Biochemist: The target is bis(5'-nucleosyl)-tetraphosphatase [asymmetrical] from Mycoplasmatota.

Target sequence: MVMTKEKSCGAVIFRKHQDKYQFVLIQQRYGLHFGFPKGHVEKNESERMTAKREVLEETGLEVVIYDHLKEKTRYYPRQGVIKDVVYFLARAVTNEFKPQEEEIADAQWVDASDVLEKLTYKTDKEIFVSLSKKANINLWGSYASRINCVFTWKNHPHIPILWSRPPKRSCL

Starting minibinder: MKELYKKLEELAEEVKEKLKKEPEPSEELRQYKIFALYEAYANGLIYLYEEEKKKKPKSPEELEKEVIEGFKEFIEKLFKIQ

Modelled complex:
Amino acid sequence: MVMTKEKSCGAVIFRKHQDKYQFVLIQQRYGLHFGFPKGHVEKNESERMTAKREVLEETGLEVVIYDHLKEKTRYYPRQGVIKDVVYFLARAVTNEFKPQEEEIADAQWVDASDVLEKLTYKTDKEIFVSLSKKANINLWGSYASRINCVFTWKNHPHIPILWSRPPKRSCL
Amino acid sequence: MKELYKKLEELAEEVKEKLKKEPEPSEELRQYKIFALYEAYANGLIYLYEEEKKKKPKSPEELEKEVIEGFKEFIEKLFKIQ
Repeated sequence: MVMTKEKSCGAVIFRKHQDKYQFVLIQQRYGLHFGFPKGHVEKNESERMTAKREVLEETGLEVVIYDHLKEKTRYYPRQGVIKDVVYFLARAVTNEFKPQEEEIADAQWVDASDVLEKLTYKTDKEIFVSLSKKANINLWGSYASRINCVFTWKNHPHIPILWSRPPKRSCL
Repeated sequence: MKELYKKLEELAEEVKEKLKKEPEPSEELRQYKIFALYEAYANGLIYLYEEEKKKKPKSPEELEKEVIEGFKEFIEKLFKIQ
């Protein structure tokens, strides 16, 4: 049996806002579910290029894609088709949404502690948990304190230090 | 400002590739340095974006000096972490 392959890429997008981590969730137009922005890989696009383009198209956000922090899922949307979806962790550089009105009904910044409850599908919840765990290792690993003491940009002393510790008993 | 964003991106990518290849005491440290690089890069972009929104933004030349030189100083410190 010859299987047709489809591939989409997207991002789990975060920001630091008022000492909290927040994540982007979107709701498709005429859908009731919340999930992450993603879309089909186009010809001659890398996974990172696809994720960045789809994020910009669907949310209007500029982001930094963390290439090494990704998760992949595979499912069979219909007979004879294998679909892979790759999600990267990404950090928002801008904050204002410009949702693609024809396809996106809503885009929201959701506090990290509320993301699991607000996500509709189990597979999206699993992706969030996995990427959050990978991100926490990088944010709070054995070397975090060595770097954390060093870096603010000179003219923005109020910009949060490169790292912040998570609140106890919460997770991303 | 377009040239400054490009310079910052190119420098971040160059350093990322170097970090992938440098001998490190552990893979954990390597991955941590790459993450820290991206965080610093993102902070640089945020700074530039906020500056562009001002009525009287700093000149591209002044911003280049602050951002590119600052980023290079961060990179030097990053390679010294053991």

Structural biologist: All structures here are predicted, and every binding outcome is computed from them rather than measured.

Biochemist: The first trial changes the binder's Leu29 to Tyr and Val67 to Phe. What happens?

Structural biologist: Leu29, in helix 2, rests against target Tyr143, and Val67, in helix 3, against target Trp153. Predicted binding is greatly reduced, and the binder has no reliable placement. The larger rings may crowd their aromatic neighbours, but either replacement could be responsible. The starting design remains our baseline.

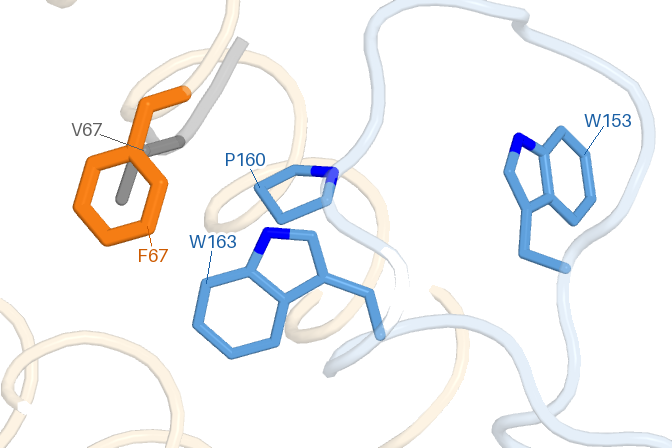
Val67 to Phe near target Trp153, Pro160 and Trp163, with the old side chain gray, the new one orange and target residues blue. Only one of the repeated predictions is pictured each time, with dashes for its possible hydrogen bonds; the text counts only contacts that most of the models share.

Biochemist: What about Glu73 to Asn, in helix 3?

Structural biologist: Glu73 only grazes target Lys154. Predicted binding is essentially unchanged, so the baseline stays. Asn73 makes no consistent target contact, suggesting that this position contributes little.

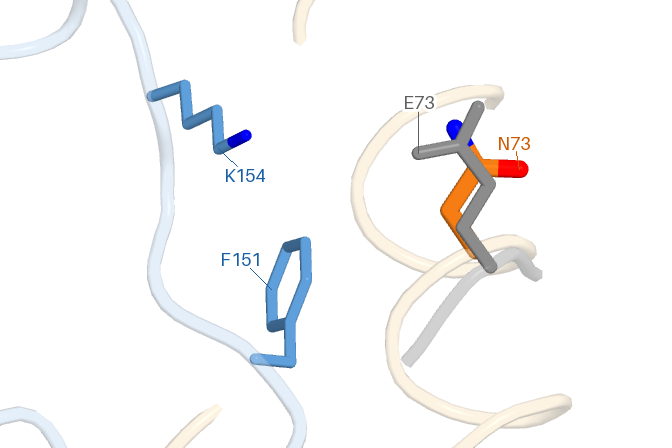
Glu73 to Asn, with target Phe151 and Lys154.

Biochemist: And Glu13 to Tyr together with Glu39 to Arg?

Structural biologist: Glu13, in helix 1, forms a salt bridge with target Arg48. Glu39, in helix 2, forms one with target Arg91, hydrogen bonds to Tyr66 and touches Leu162 and Trp163. Predicted affinity falls sharply, leaving no trustworthy pose. Both acidic partners are gone, and the new arginine might repel target Arg91, though I cannot separate these effects.

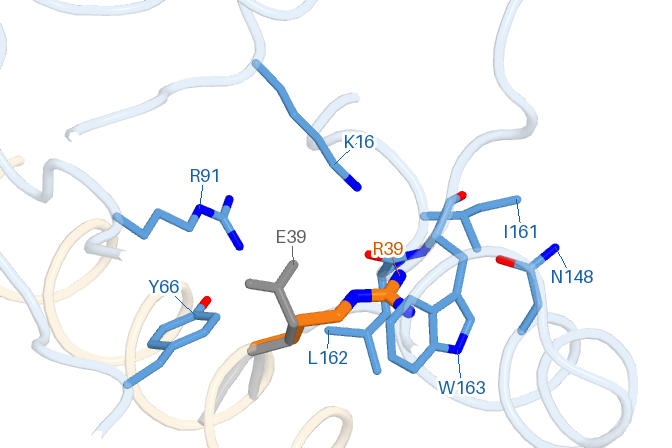
Glu39 to Arg, overlaid on the baseline pose near target Tyr66, Arg91 and Trp163.

Biochemist: How does Gly70 to Tyr fare?

Structural biologist: Gly70, in helix 3, lies just within reach of target Phe151 and Trp153. The prediction comes out about level, and glycine stays. The tyrosine finds no stable partner, while binder Phe71 loses contact with target Trp153. A bigger side chain does not necessarily add interface.

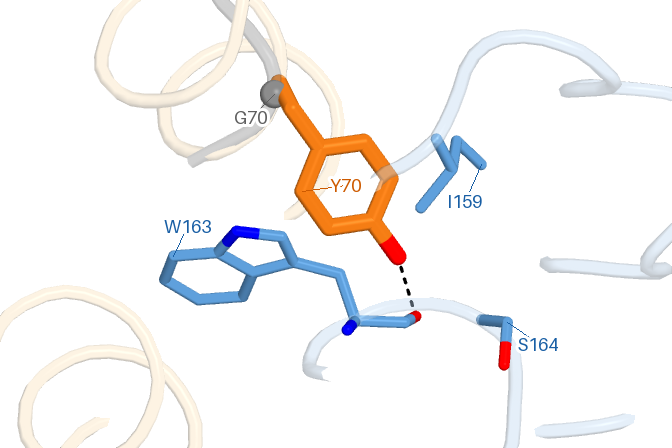
Gly70 to Tyr near target Ile159, Trp163 and Ser164, with the old binder overlaid on the new pose.

Biochemist: Next are Gln31 to Asn and Tyr38 to Ile, both in helix 2.

Structural biologist: Gln31 brushes target His68 and Asn138. Tyr38 lies against target Val64, Tyr66 and His68 and hydrogen bonds to Asp67. The pair comes out far behind in the prediction, without a dependable pose. Isoleucine lacks tyrosine's reach and hydrogen-bonding group, which may matter, but the shorter side chain at 31 could contribute too.

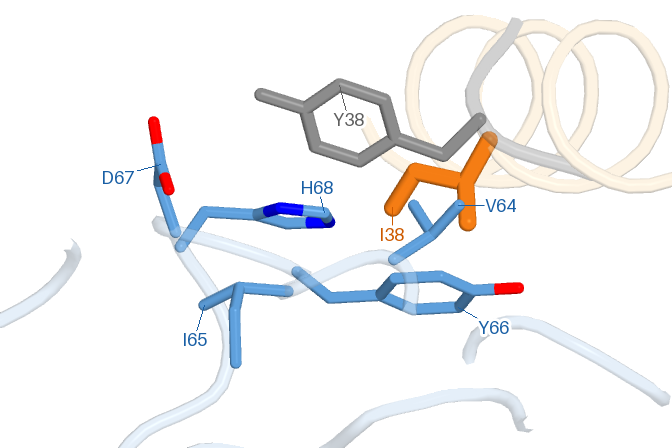
Tyr38 to Ile, overlaid on the baseline pose beside target Val64 through His68.

Biochemist: What does Tyr49 to Leu do?

Structural biologist: Tyr49, in helix 2, leans on target Thr94. Predicted binding is reduced. Leu49 meets target Val93 instead, and the binder shifts: its Leu29 and Tyr32 both lose target Tyr143. The cost may come from that disturbance at the far end of the helix.

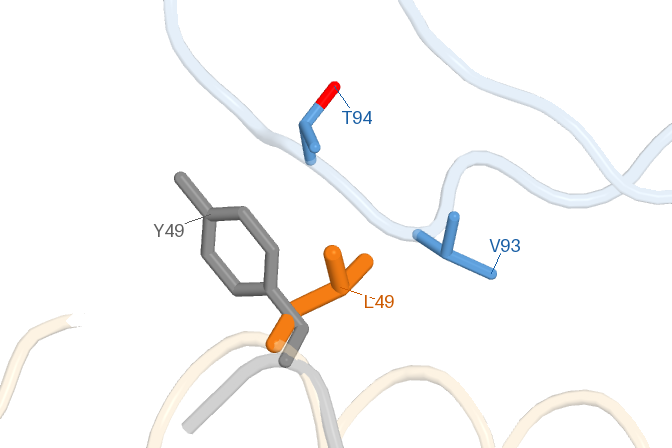
Tyr49 to Leu, beside target Val93 and Thr94.

Biochemist: And Phe35 to Val, in the same helix?

Structural biologist: Phe35 nestles among target Tyr66, Leu69, Asn138, Leu139 and Trp163. The predicted effect is strongly negative. Of those partners, valine keeps only Asn138 and Leu139. It is hydrophobic, but probably too short to fill this largely nonpolar pocket. Because the replacement comes alone, the loss can be assigned to it.

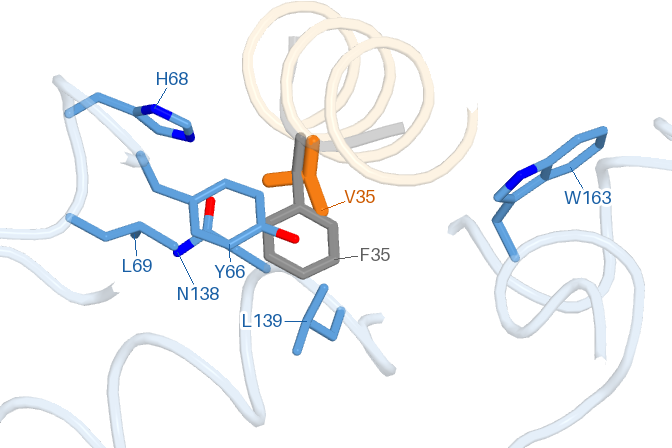
Phe35 to Val, among target Tyr66, Leu69, Asn138, Leu139 and Trp163.

Biochemist: Suppose the replacements are Tyr38 to Met and Glu39 to Val.

Structural biologist: Tyr38 covers the target stretch around Tyr66 and bonds to Asp67, while Glu39 engages target Tyr66 and Arg91. Predicted affinity falls steeply, and no convincing complex emerges. Losing these neighbouring polar groups is a plausible cause, although the trial isolates neither.

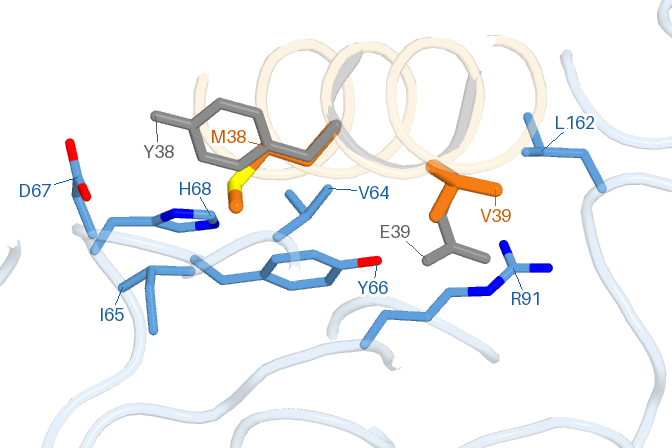
Tyr38 to Met and Glu39 to Val, overlaid on the baseline pose near target Tyr66, Asp67 and Arg91.

Biochemist: What about Ser26 to Val with Lys77 to Val?

Structural biologist: Ser26, in a loop, skims target Tyr143, and Lys77, in helix 3, rests on target Val150. This variant lands far behind in the prediction. Both valines retain those contacts. Elsewhere, binder Asn43 gains target Leu162, while binder Tyr47 and Phe71 lose target His156 and Trp153, respectively. The contacts do not readily explain so large a drop.

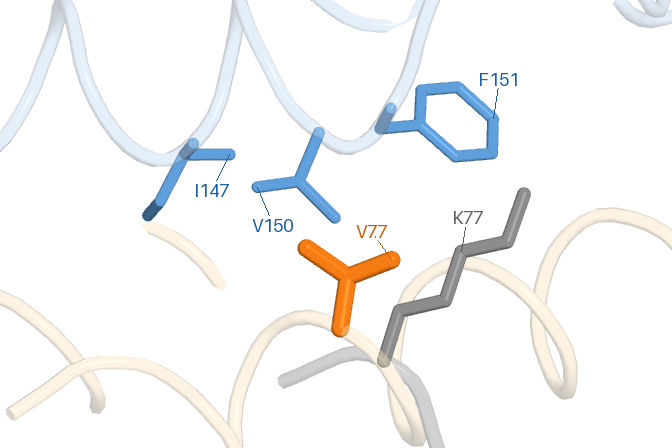
Lys77 to Val, with target Ile147, Val150 and Phe151.

Biochemist: Then Gly44 to Gln with Gln82 to Tyr?

Structural biologist: Gly44, in helix 2, scarcely reaches target Trp153, and the terminal Gln82 makes a backbone hydrogen bond to target Arg146. Predicted binding is much reduced. Gln44 gains a hydrogen bond to target His156, but Tyr82 has no lasting contact and the binder moves. One new bond apparently cannot offset the wider disruption, whichever replacement causes it.

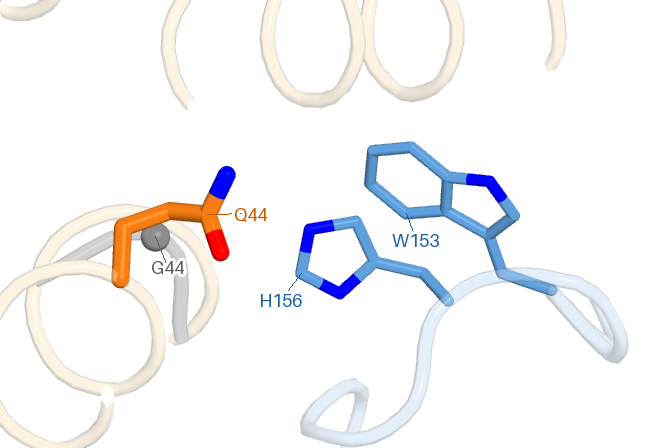
Gly44 to Gln, near target Trp153 and His156.

Biochemist: How about Leu45 to Gln?

Structural biologist: Leu45, in helix 2, sits against target Val93. The predicted effect is roughly neutral, so leucine stays. Glutamine touches the same valine, suggesting that its methylene groups can supply this modest contact.

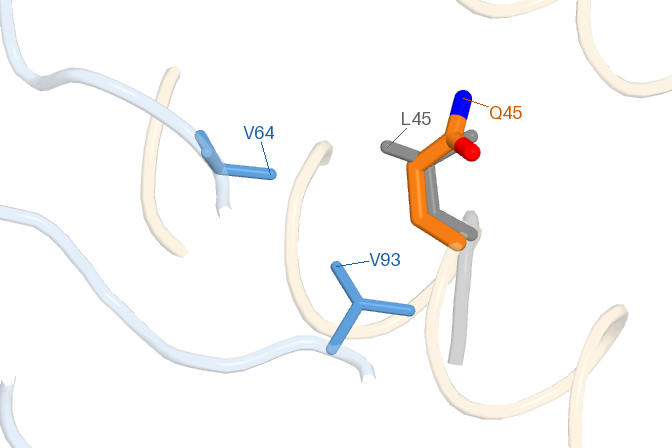
Leu45 to Gln, beside target Val64 and Val93.

Biochemist: And Glu28 to Asn?

Structural biologist: Glu28, early in helix 2, has only glancing contact with target Tyr143. Predicted affinity falls. Asn28 grazes target Ile137 in a shifted pose, and binder Glu39 and Phe74 lose target Trp163 and Phe151, respectively. Asparagine favors helices less than glutamate does, so the effect may be indirect.

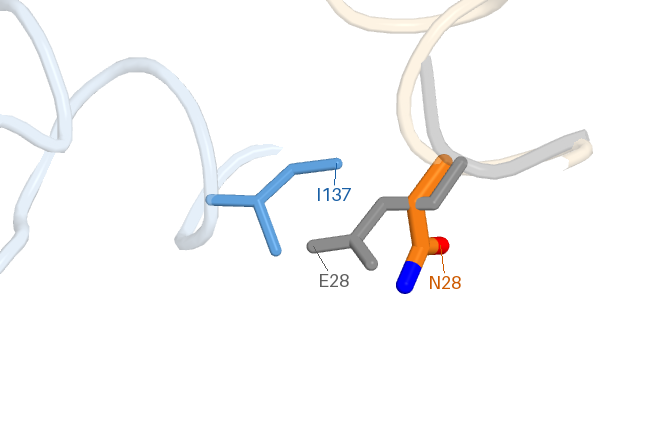
Glu28 to Asn near target Ile137, with the old binder overlaid on the new pose.

Biochemist: What follows from Phe35 to Met plus Asn43 to Ile?

Structural biologist: Phe35 occupies the pocket by target Leu69 and Leu139, and Asn43, further along helix 2, hydrogen bonds to target Arg91. There is a large fall in predicted affinity, and the binder's position becomes uncertain. Methionine may fill the pocket less well, and isoleucine's side chain cannot hydrogen bond, so either could contribute.

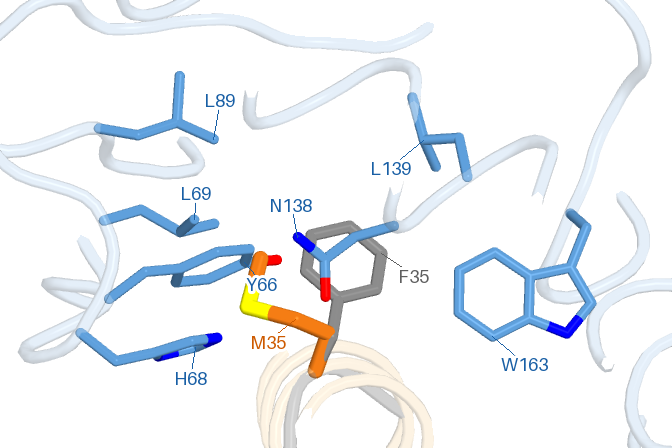
Phe35 to Met, overlaid on the baseline pose among target Tyr66, Leu69, Leu139 and Trp163.

Biochemist: What about Tyr32 to Phe with Tyr49 to Lys?

Structural biologist: Tyr32, in helix 2, contacts target Asn138, Tyr143, Ala144 and Ile147, and hydrogen bonds to the Ala144 backbone. Tyr49 touches target Thr94. Predicted binding is improved, and both replacements enter the baseline.

Phe32 keeps target Tyr143 and Ile147, while Lys49 keeps target Thr94 and adds a salt bridge to Glu62. The hydroxyl at 32 seems dispensable, and lysine offers a charge pairing that leucine at 49 cannot. Still, neither replacement can take the credit alone.

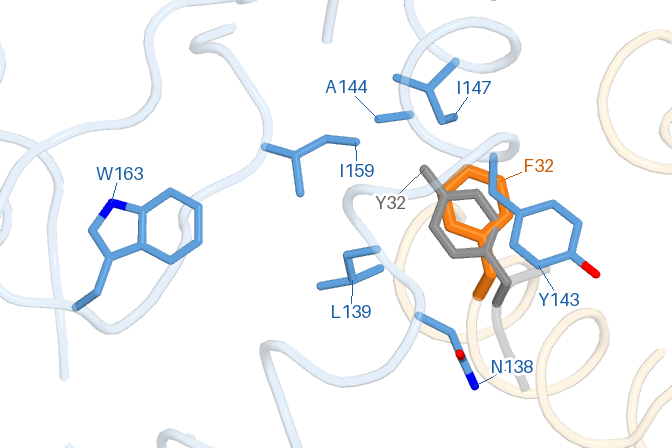
Tyr32 to Phe, with target Asn138, Tyr143, Ala144 and Ile147.

Biochemist: On that baseline, what does Tyr38 to Glu do?

Structural biologist: Here Tyr38 lies against target Val64 and Tyr66. Predicted affinity rises, and Glu38 is carried forward. It retains target Tyr66 and hydrogen bonds to the backbone of Asp67, despite that residue's like charge. Binder Gln31, Tyr47 and Phe74 also gain contacts. A carboxylate is a good acceptor for a backbone NH, which may outweigh the repulsion.

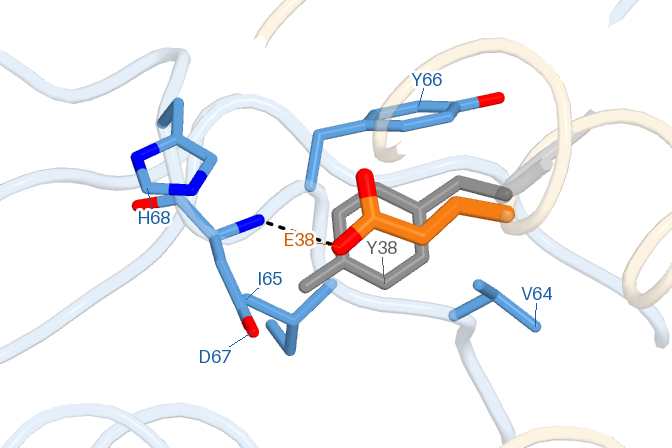
Tyr38 to Glu, beside target Val64, Tyr66 and Asp67.

Biochemist: And next door, Glu39 to Ile?

Structural biologist: Glu39 still has its hydrogen bond to target Tyr66 and its salt bridge with Arg91. Predicted binding is sharply reduced. Isoleucine touches target Tyr66, Ile161 and Leu162, but both polar links vanish and the pose shifts, separating binder Phe35 from target Leu139. Nonpolar contact seems a poor substitute for the carboxylate, consistent with the paired trials that put arginine or valine here.

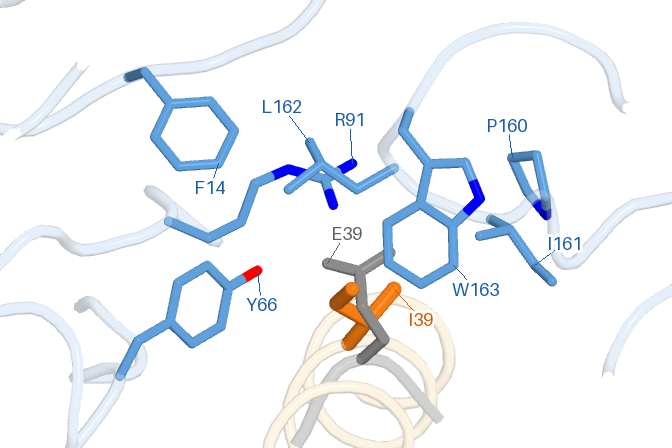
Glu39 to Ile, near target Tyr66, Arg91, Ile161 and Leu162.

Biochemist: How do Ile34 to Ala and Glu38 to Gln fare together?

Structural biologist: Ile34, in helix 2, rests on target His68, and Glu38 meets target Tyr66 and the Asp67 backbone. The pair comes out behind in the prediction. Gln38 removes the charge conflict and hydrogen bonds to the backbones of target Ile65 and Asp67 and to the Asp67 side chain, but Ala34 hardly reaches target His68. Lost packing may outweigh the added bonds, or glutamate may simply suit position 38 better.

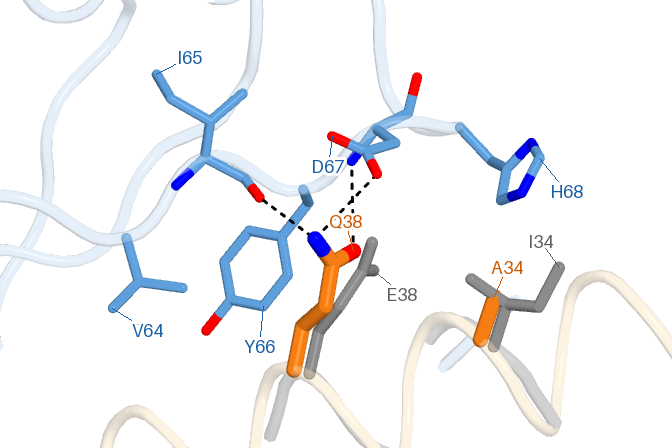
Ile34 to Ala and Glu38 to Gln, beside target Val64 through His68.

Biochemist: What about Lys77 to Glu?

Structural biologist: Lys77 lies against target Val150. Predicted binding is about the same, so the baseline stands. Glu77 only brushes that valine, and binder Phe74 loses target Ile147. With no salt bridge at stake, the sign of this charge appears to matter little.

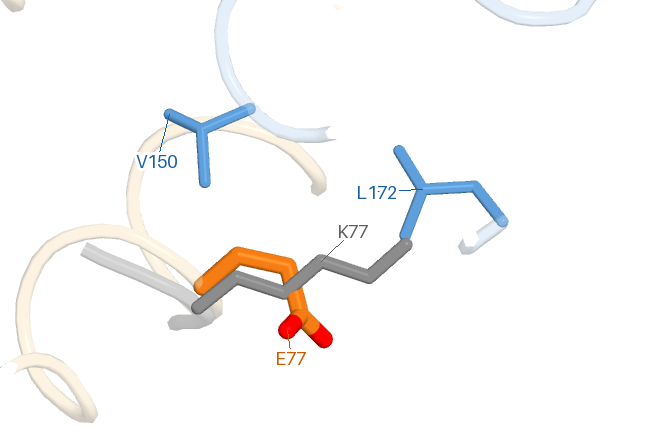
Lys77 to Glu, with target Val150 and Leu172.

Biochemist: Which design is best overall?

Structural biologist: The one carrying Tyr32 to Phe, Tyr38 to Glu and Tyr49 to Lys. It comes out far ahead of the start in the prediction, with a confidently modelled interface.

Final sequence: MKELYKKLEELAEEVKEKLKKEPEPSEELRQFKIFALEEAYANGLIYLKEEEKKKKPKSPEELEKEVIEGFKEFIEKLFKIQ

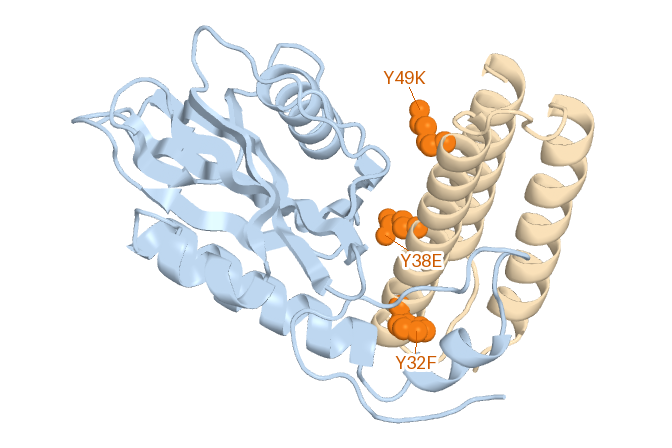
The final complex, with the target pale blue, the binder pale orange and side chains that differ from the start as orange spheres.

Biochemist: So what does this target want from a binder?

Structural biologist: The predictions favor an interface built on helix 2. Single replacements argue most clearly for a large hydrophobic side chain such as phenylalanine at 35, among target Tyr66, Leu69 and Leu139, and for glutamate at 39, facing target Tyr66 and Arg91. They also favor glutamate over tyrosine at 38, where it bonds to the target's backbone. Phenylalanine at 32, against target Tyr143 and Ile147, and lysine at 49, beside target Glu62, are supported as a pair.

Helix 3 adds nonpolar contacts through Val67, Phe71 and Phe74, around target Phe151 and Trp153. Binder positions 45, 70, 73 and 77 each tolerate the single replacement tried, without predicted gain.

The predictions argue against shrinking Phe35, removing the carboxylate at 39, or placing leucine at 49 or asparagine at 28. More tentatively, since the evidence comes from paired replacements, they favor keeping Ile34 and Asn43 and avoiding extra bulk at 29, 44 and 67.